# Fitting a nanobody to an acidic, partly hydrophobic surface

How do we cover a surface that mixes carboxylates with aromatic rings and small aliphatic side chains? Nonpolar groups gain from leaving water, while charged groups pay for it, and here the two lie side by side on helices and loops. Our target is an addiction module component from Arthrobacter, and our binder is a 121-residue nanobody.

The target sequence: MNAFLASCLNGEMDPVVGLERLSDEDLAALADALFRHLDAGEPEFGAQSWYDSVREEIAARRAGAELAEVITPEPDLAG

The starting nanobody: QVQLVESGGGLVQAGGSLRLSCAASIFTAISLSMGWYRQAPGKQRELVAAILFEGNTKYADFVKGRFTISRGNAKNTVYLQMNSLSVEDTAVYYCATIAFDLGTRELHEYWGQGTQVTVSS

Co-folded model of the target and the binder:
């Protein structure tokens, strides 16, 4: 459980804070939920914009990971 | 889990202004958008204004620049500033959100109990 999720459970975090705080797993789950919501017909206001933003964040993380591998390629650590 | 509480409604003369507030109490969920809806007697509930997580806003056509939705600074609070009110704006105003529940990993709609706005001529 990441720190963002723990803060939400305790009511200490403003849950309208940006996507950058989500784990990769939760971000992927959000993308899937938004995709299904959009596919089901009458989407809520802003659902398409949300889906686009989540996809862009996923892509940004993927690009960052690829760059890190090029600059400092790592075998499985300890690995 | 999300709980929303509206305040700031009341009686106002036509041409007047009101500011509605919505305080959110949020556990294990991410609010993707917050918005204001209204329902007049005998009518369907309709969107008034919404604000996305990233700050983009949408207004119903009938708003015509009279209302402004905004967020509180560091809080789970959303405001609706309502100017140039007319009798047609009389309704119960509801705060609402669509949120991603981190436990179920599903989207859910959450609604407040509503606050009455009455515009007298």
């Amino acid at each position: 459980m990441n720190a963002f999720l723990a803060s939400c459970l305790n009511g200490e975090m403003d849950p309208v804070v940006g996507l950058e705080r989500l784990s990769d797993e939760d971000l992927a789950a959000l993308a899937d939920a938004l995709f299904r919501h959009l596919d089901a017909g009458e989407p809520e206001f802003g659902a398409q914009s949300w889906y686009d933003s989540v996809r862009e964040e996923i892509a940004a993380r993927r690009a960052g990971a690829e760059l890190a591998e090029v600059i400092t390629p790592e075998p499985d650590l300890a690995g | 889990q999300v709980q929303l509480v509206e305040s700031g409604g009341g009686l106002v003369q036509a041409g007047g202004s009101l500011r509605l507030s919505c305080a959110a109490s949020i556990f294990t969920a991410i609010s993707l958008s917050m918005g204001w809806y209204r329902q007049a007697p005998g009518k369907q509930r309709e969107l008034v204004a919404a604000i996305l997580f990233e700050g983009n806003t949408k207004y119903a056509d009938f708003v015509k620049g009279r209302f402004t939705i905004s967020r509180g600074n560091a809080k789970n609070t959303v405001y609706l500033q309502m100017n140039s009110l007319s009798v047609e704006d009389t309704a119960v105003y509801y705060c609402a959100t669509i949120a991603f529940d981190l436990g179920t990993r599903e989207l859910h709609e959450y609604w407040g109990q509503g606050t009455q706005v009455t515009v007298s001529s």

Every complex we discuss is a computed model, and every binding outcome is a prediction drawn from such models, not a measurement. Numbering runs sequentially along each chain rather than following an antibody scheme.

At the start, the binder's CDR1 loop meets target L22 and W50, its CDR2 gathers around target F45, and its CDR3 lies along the target helix from E25 to H37 and reaches E44. Each trial makes one change to the best design so far, which we call the parent.

## Around target E44 and F45

Trial 1 is I98F, in CDR3, and computed binding goes up. The isoleucine rests against target E44, whereas phenylalanine reaches target H37 as well. The broad ring plausibly spans the space between helix and loop. F98 joins the parent.

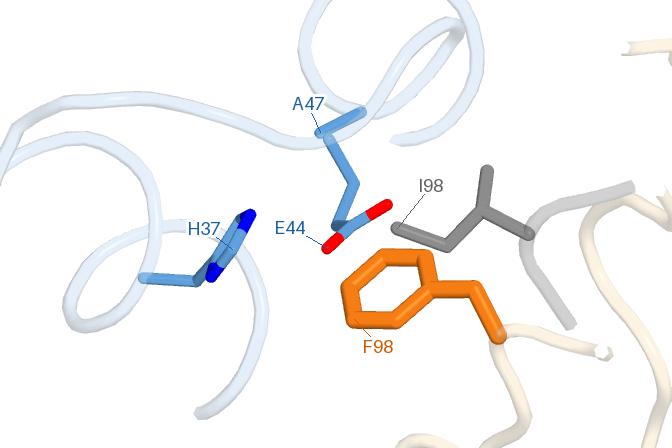
I98F beside target H37, E44 and A47, with the old side chain gray, the new one orange and target residues blue. Only one of the repeated predictions is pictured each time, with dashes for its possible hydrogen bonds; a bond that most other predictions lack is treated as absent in the text.

With K58Y in CDR2, trial 2 is expected to be a weaker binder. Lysine lies against target F45, perhaps using its flexible hydrocarbon stem. The tyrosine variant cannot be placed reliably, so its contacts are unknown. We keep K58.

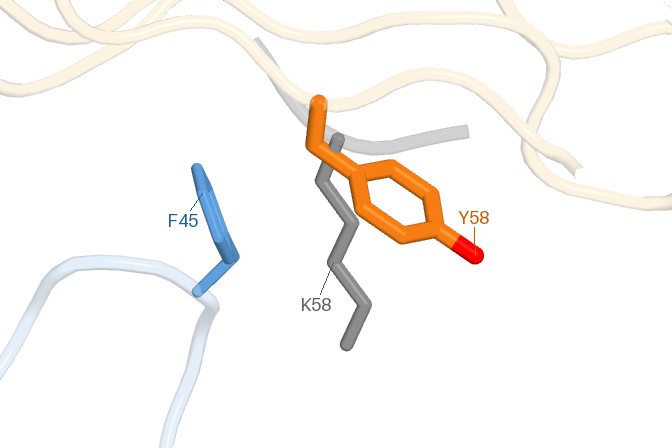
K58Y beside target F45.

Trial 3 makes N56S, also in CDR2, and computed binding rises. Both side chains only graze target F45, so the contacts do not explain the gain, although the binder does shift on the target. We carry S56 forward with F98.

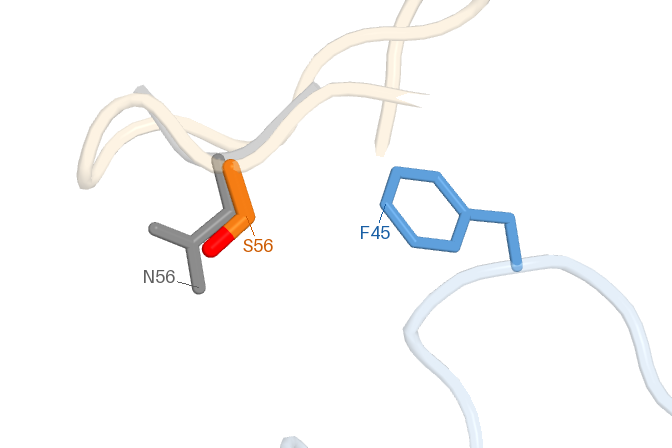
N56S near target F45.

In trial 4, F98L sends computed binding far down. Leucine keeps target E44 but loses H37, and the binder moves. Hydrophobic character alone seems insufficient at this position.

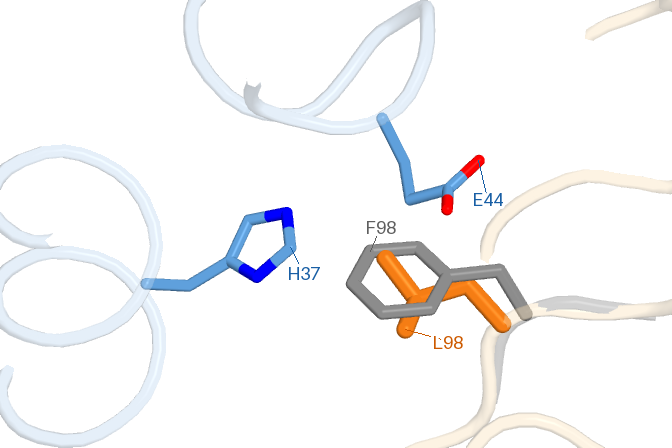
F98L with target H37 and E44.

Trial 5, L52D in CDR2, lowers computed binding. Leucine covers target F45 and G46, while aspartate retains only F45. New contacts elsewhere, including a hydrogen bond from binder S33 to the backbone of target F45, do not compensate. Stripping water from a carboxylate beside an aromatic ring is probably costly.

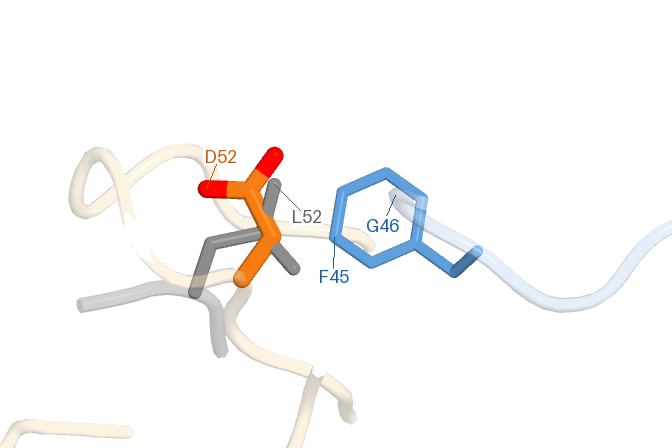
L52D with target F45 and G46.

## The helix under CDR3 and the edge near CDR1

For trial 6, the CDR3 change L107F is expected to give a weaker binder. Leucine sits against target A33, L34 and H37. Phenylalanine trades H37 for target L30 as the binder repositions, suggesting that the extra bulk disturbs the fit.

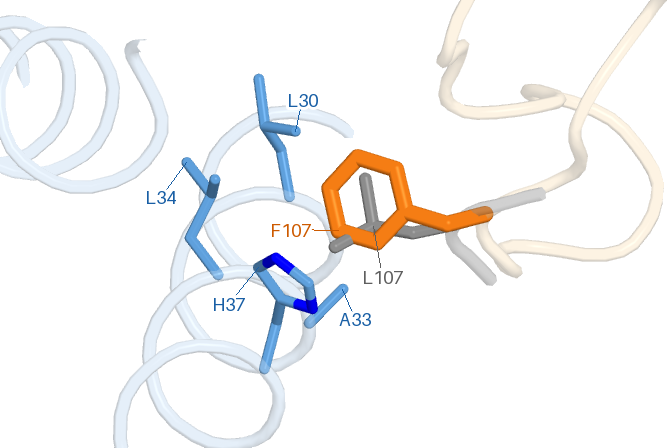
L107F among target L30, A33, L34 and H37.

Trial 7 brings S31Y to CDR1, and computed binding drops sharply. Serine brushes target M13 and W50, while tyrosine merely brushes target P15 in a shifted complex. The ring may displace the loop without earning useful packing.

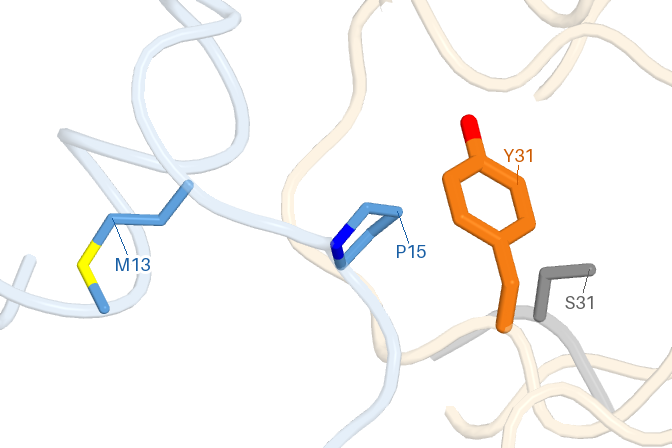
S31Y near target M13 and P15.

L107T, in trial 8, leaves computed binding about level. Threonine holds target A33 but gives up L34 and H37. As the binder resettles, its Y37 forms a hydrogen bond to target E44, and its F53 and E54 meet target E12 and F4, respectively. These gains may offset the loss. The parent keeps L107.

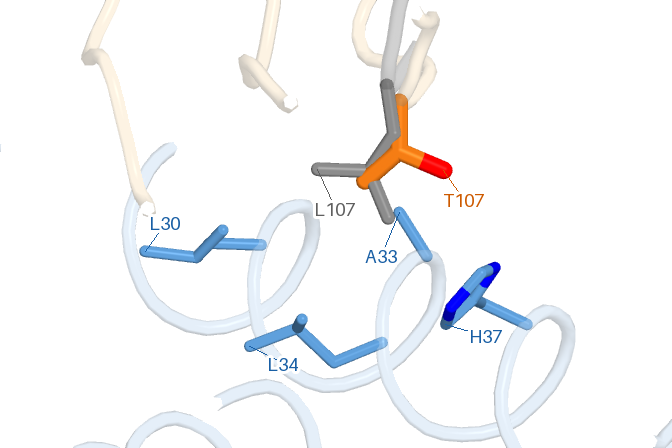
L107T among target L30, A33, L34 and H37.

Trial 9, F100M in CDR3, is expected to be a much weaker binder. The parent's ring lies across target A29, L30 and A33, where short alanine side chains should let a flat group approach the helix closely. Methionine yields no dependable arrangement, perhaps because a flexible chain cannot replace that flat face.

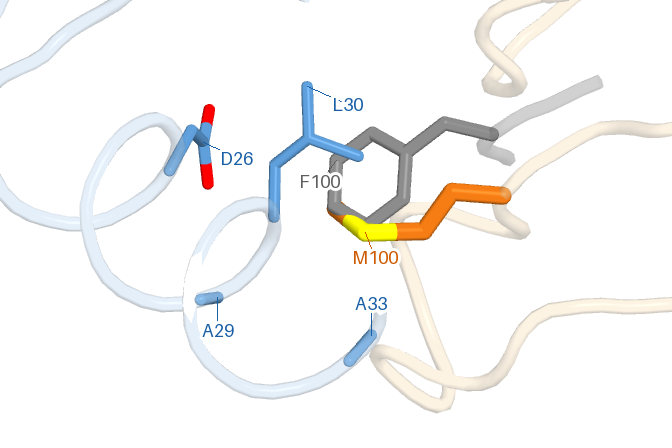
F100M with target D26, A29, L30 and A33.

Trial 10 tries F100D, and computed binding falls steeply. Again the complex is too uncertain to read. Aspartate removes the ring and would bring negative charge to a nonpolar patch near target D26, both likely penalties.

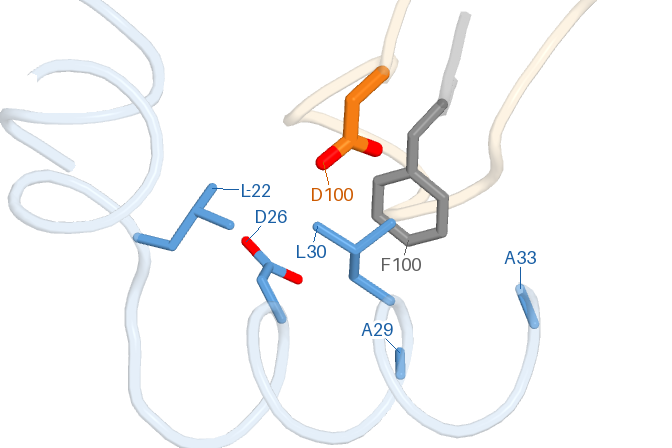
F100D overlaid on the parent's pose, with target L22, D26, A29, L30 and A33.

With R105N in CDR3, trial 11 takes computed binding far down. Arginine lies against target E25 and A29 and forms salt bridges with target E25 and D26. The variant has no trustworthy placement, but a short, neutral asparagine cannot supply that charge pairing, which probably explains the loss.

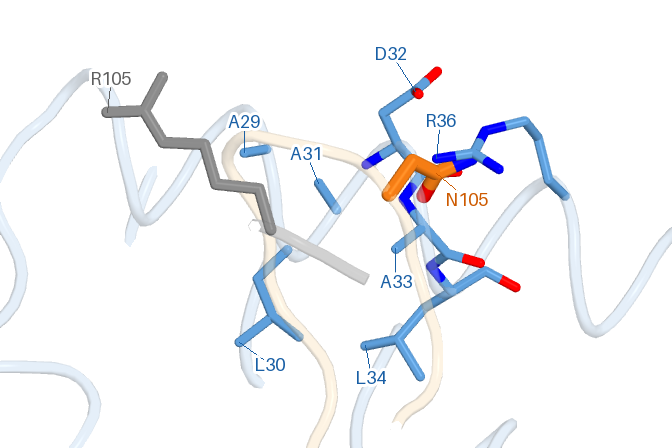
R105N overlaid on the parent's pose, with target residues including A29, D32, A33 and R36.

## Around target W50

Trial 12 is L52H, and we expect a weaker binder. Histidine keeps leucine's contacts with target F45 and G46, and adds packing and a hydrogen bond to target W50. Binder E109 also comes against target E44. The added contacts do not predict the decline, but together with L52D it suggests that this position prefers a nonpolar side chain.

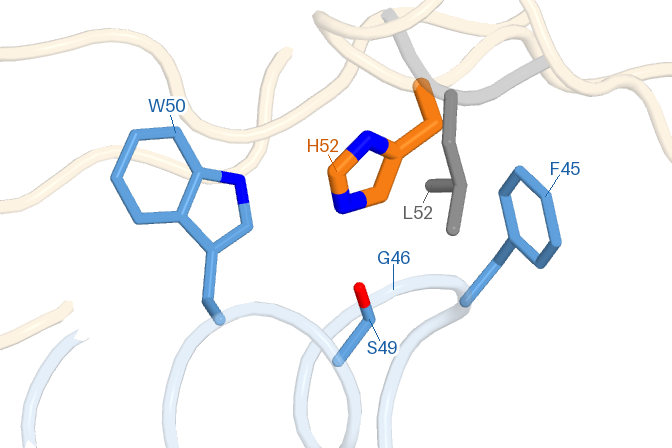
L52H with target F45, G46, S49 and W50.

In trial 13, the CDR1 change L32M cuts computed binding heavily. Leucine presses on target W50 and makes a backbone hydrogen bond to it. Methionine touches target L30 and W50, but the binder shifts, that bond disappears, and binder F100 leaves target A33. Binder F27 and F53 pick up target L9 and S53, apparently a poor exchange.

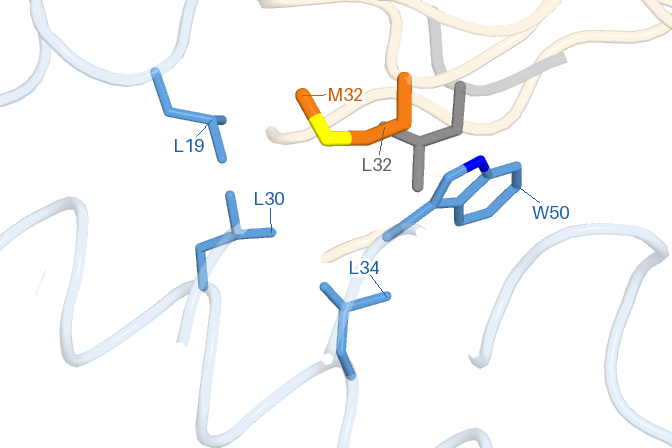
L32M with target L19, L30, L34 and W50.

## Across the helices and the E44 loop

Trial 14, F98N, is expected to bind far more weakly. Asparagine keeps target E44 and loses H37, and a new hydrogen bond from binder N76 to the backbone of target G11 does not rescue it. Of the residues tried at 98, only phenylalanine reaches H37, which supports a role for that contact.

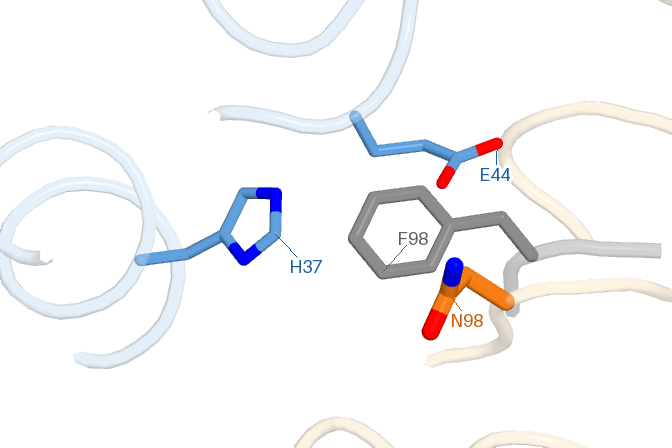
F98N with target H37 and E44.

Trial 15 makes F100I, and computed binding plunges. No reliable complex emerges to show what replaces the packing on target A29, L30 and A33. Since isoleucine and methionine are both hydrophobic, the ring's size and shape probably matter.

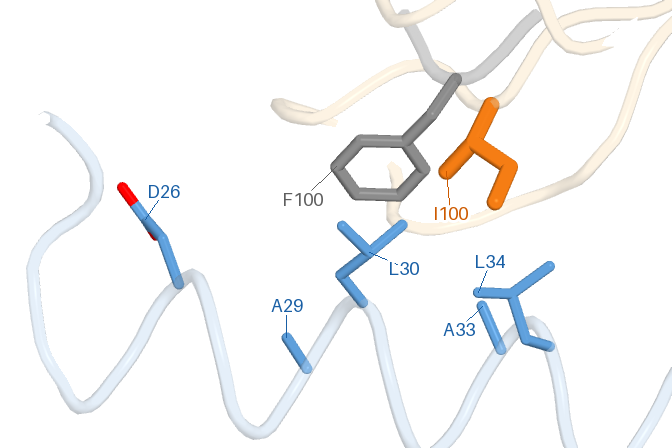
F100I with target D26, A29, L30, A33 and L34.

L32R, in trial 16, gives what is expected to be a far weaker binder. Where leucine fits against target W50, arginine leaves the complex unresolved. Burying a charge may add to a problem of shape, given that neutral methionine also fares badly.

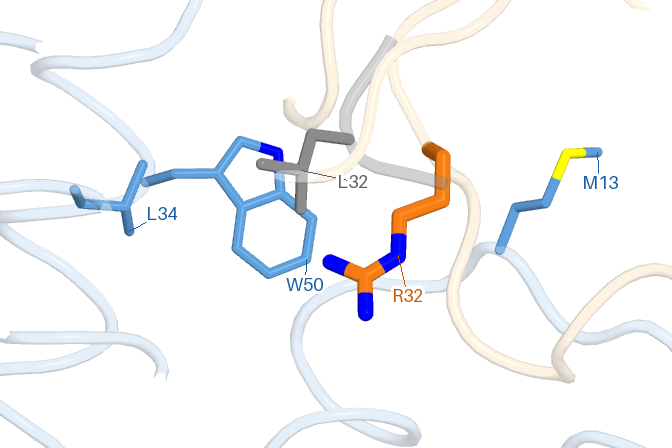
L32R overlaid on the parent's pose, with target M13, L34 and W50.

Trial 17 is E109K, in CDR3, and computed binding goes up. Glutamate holds a negative charge close to target E44. Lysine lies against E44 and forms a salt bridge with it as the binder adjusts its position. Turning repulsion into attraction is the likely reason, and we keep K109.

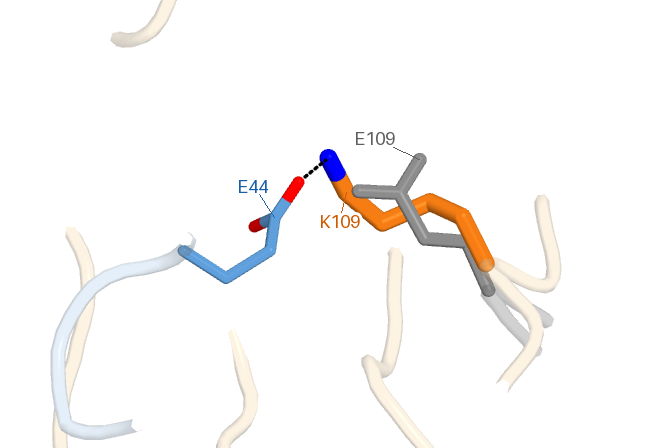
E109K beside target E44.

## The whole interface

The best design of the series is I98F+N56S+E109K. It is expected to be a far stronger binder than the start, and its interface is predicted with moderate confidence.

Its sequence: QVQLVESGGGLVQAGGSLRLSCAASIFTAISLSMGWYRQAPGKQRELVAAILFEGSTKYADFVKGRFTISRGNAKNTVYLQMNSLSVEDTAVYYCATFAFDLGTRELHKYWGQGTQVTVSS

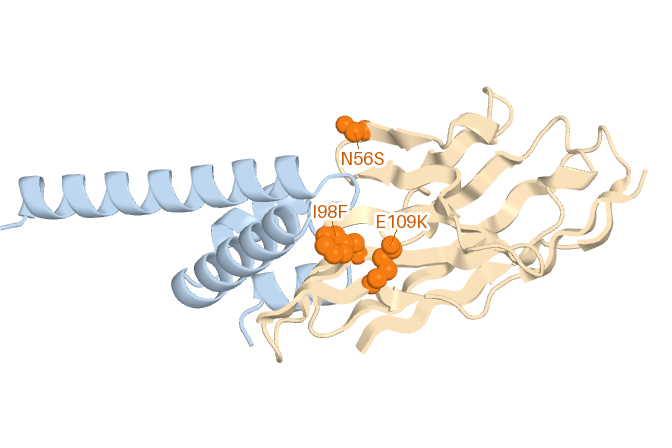
The final complex, with the target pale blue, the binder pale orange and the side chains changed by I98F+N56S+E109K as orange spheres.

So what does this target want? The predictions favor aromatic rings at two CDR3 positions: F98 against target H37 and E44, and F100 across target A29, L30 and A33. They also favor positive charge facing the acids, with binder R105 near target E25 and D26, and binder K109 paired with target E44.

In the other loops, they favor leucine at binder 32 against target W50, and leucine at 52 and lysine at 58 around target F45. Small serines are preferred at binder 31 and 56, though the contacts say little about why. Binder 107 accepts leucine or threonine.

The predictions argue against bulky rings at binder 31, 58 and 107, polar replacements at 52, longer side chains at 32, and giving up either CDR3 ring or the charge at 105. Contacts gained elsewhere do not, in these models, make up for disturbing the fit of binder L32, L52 or F98.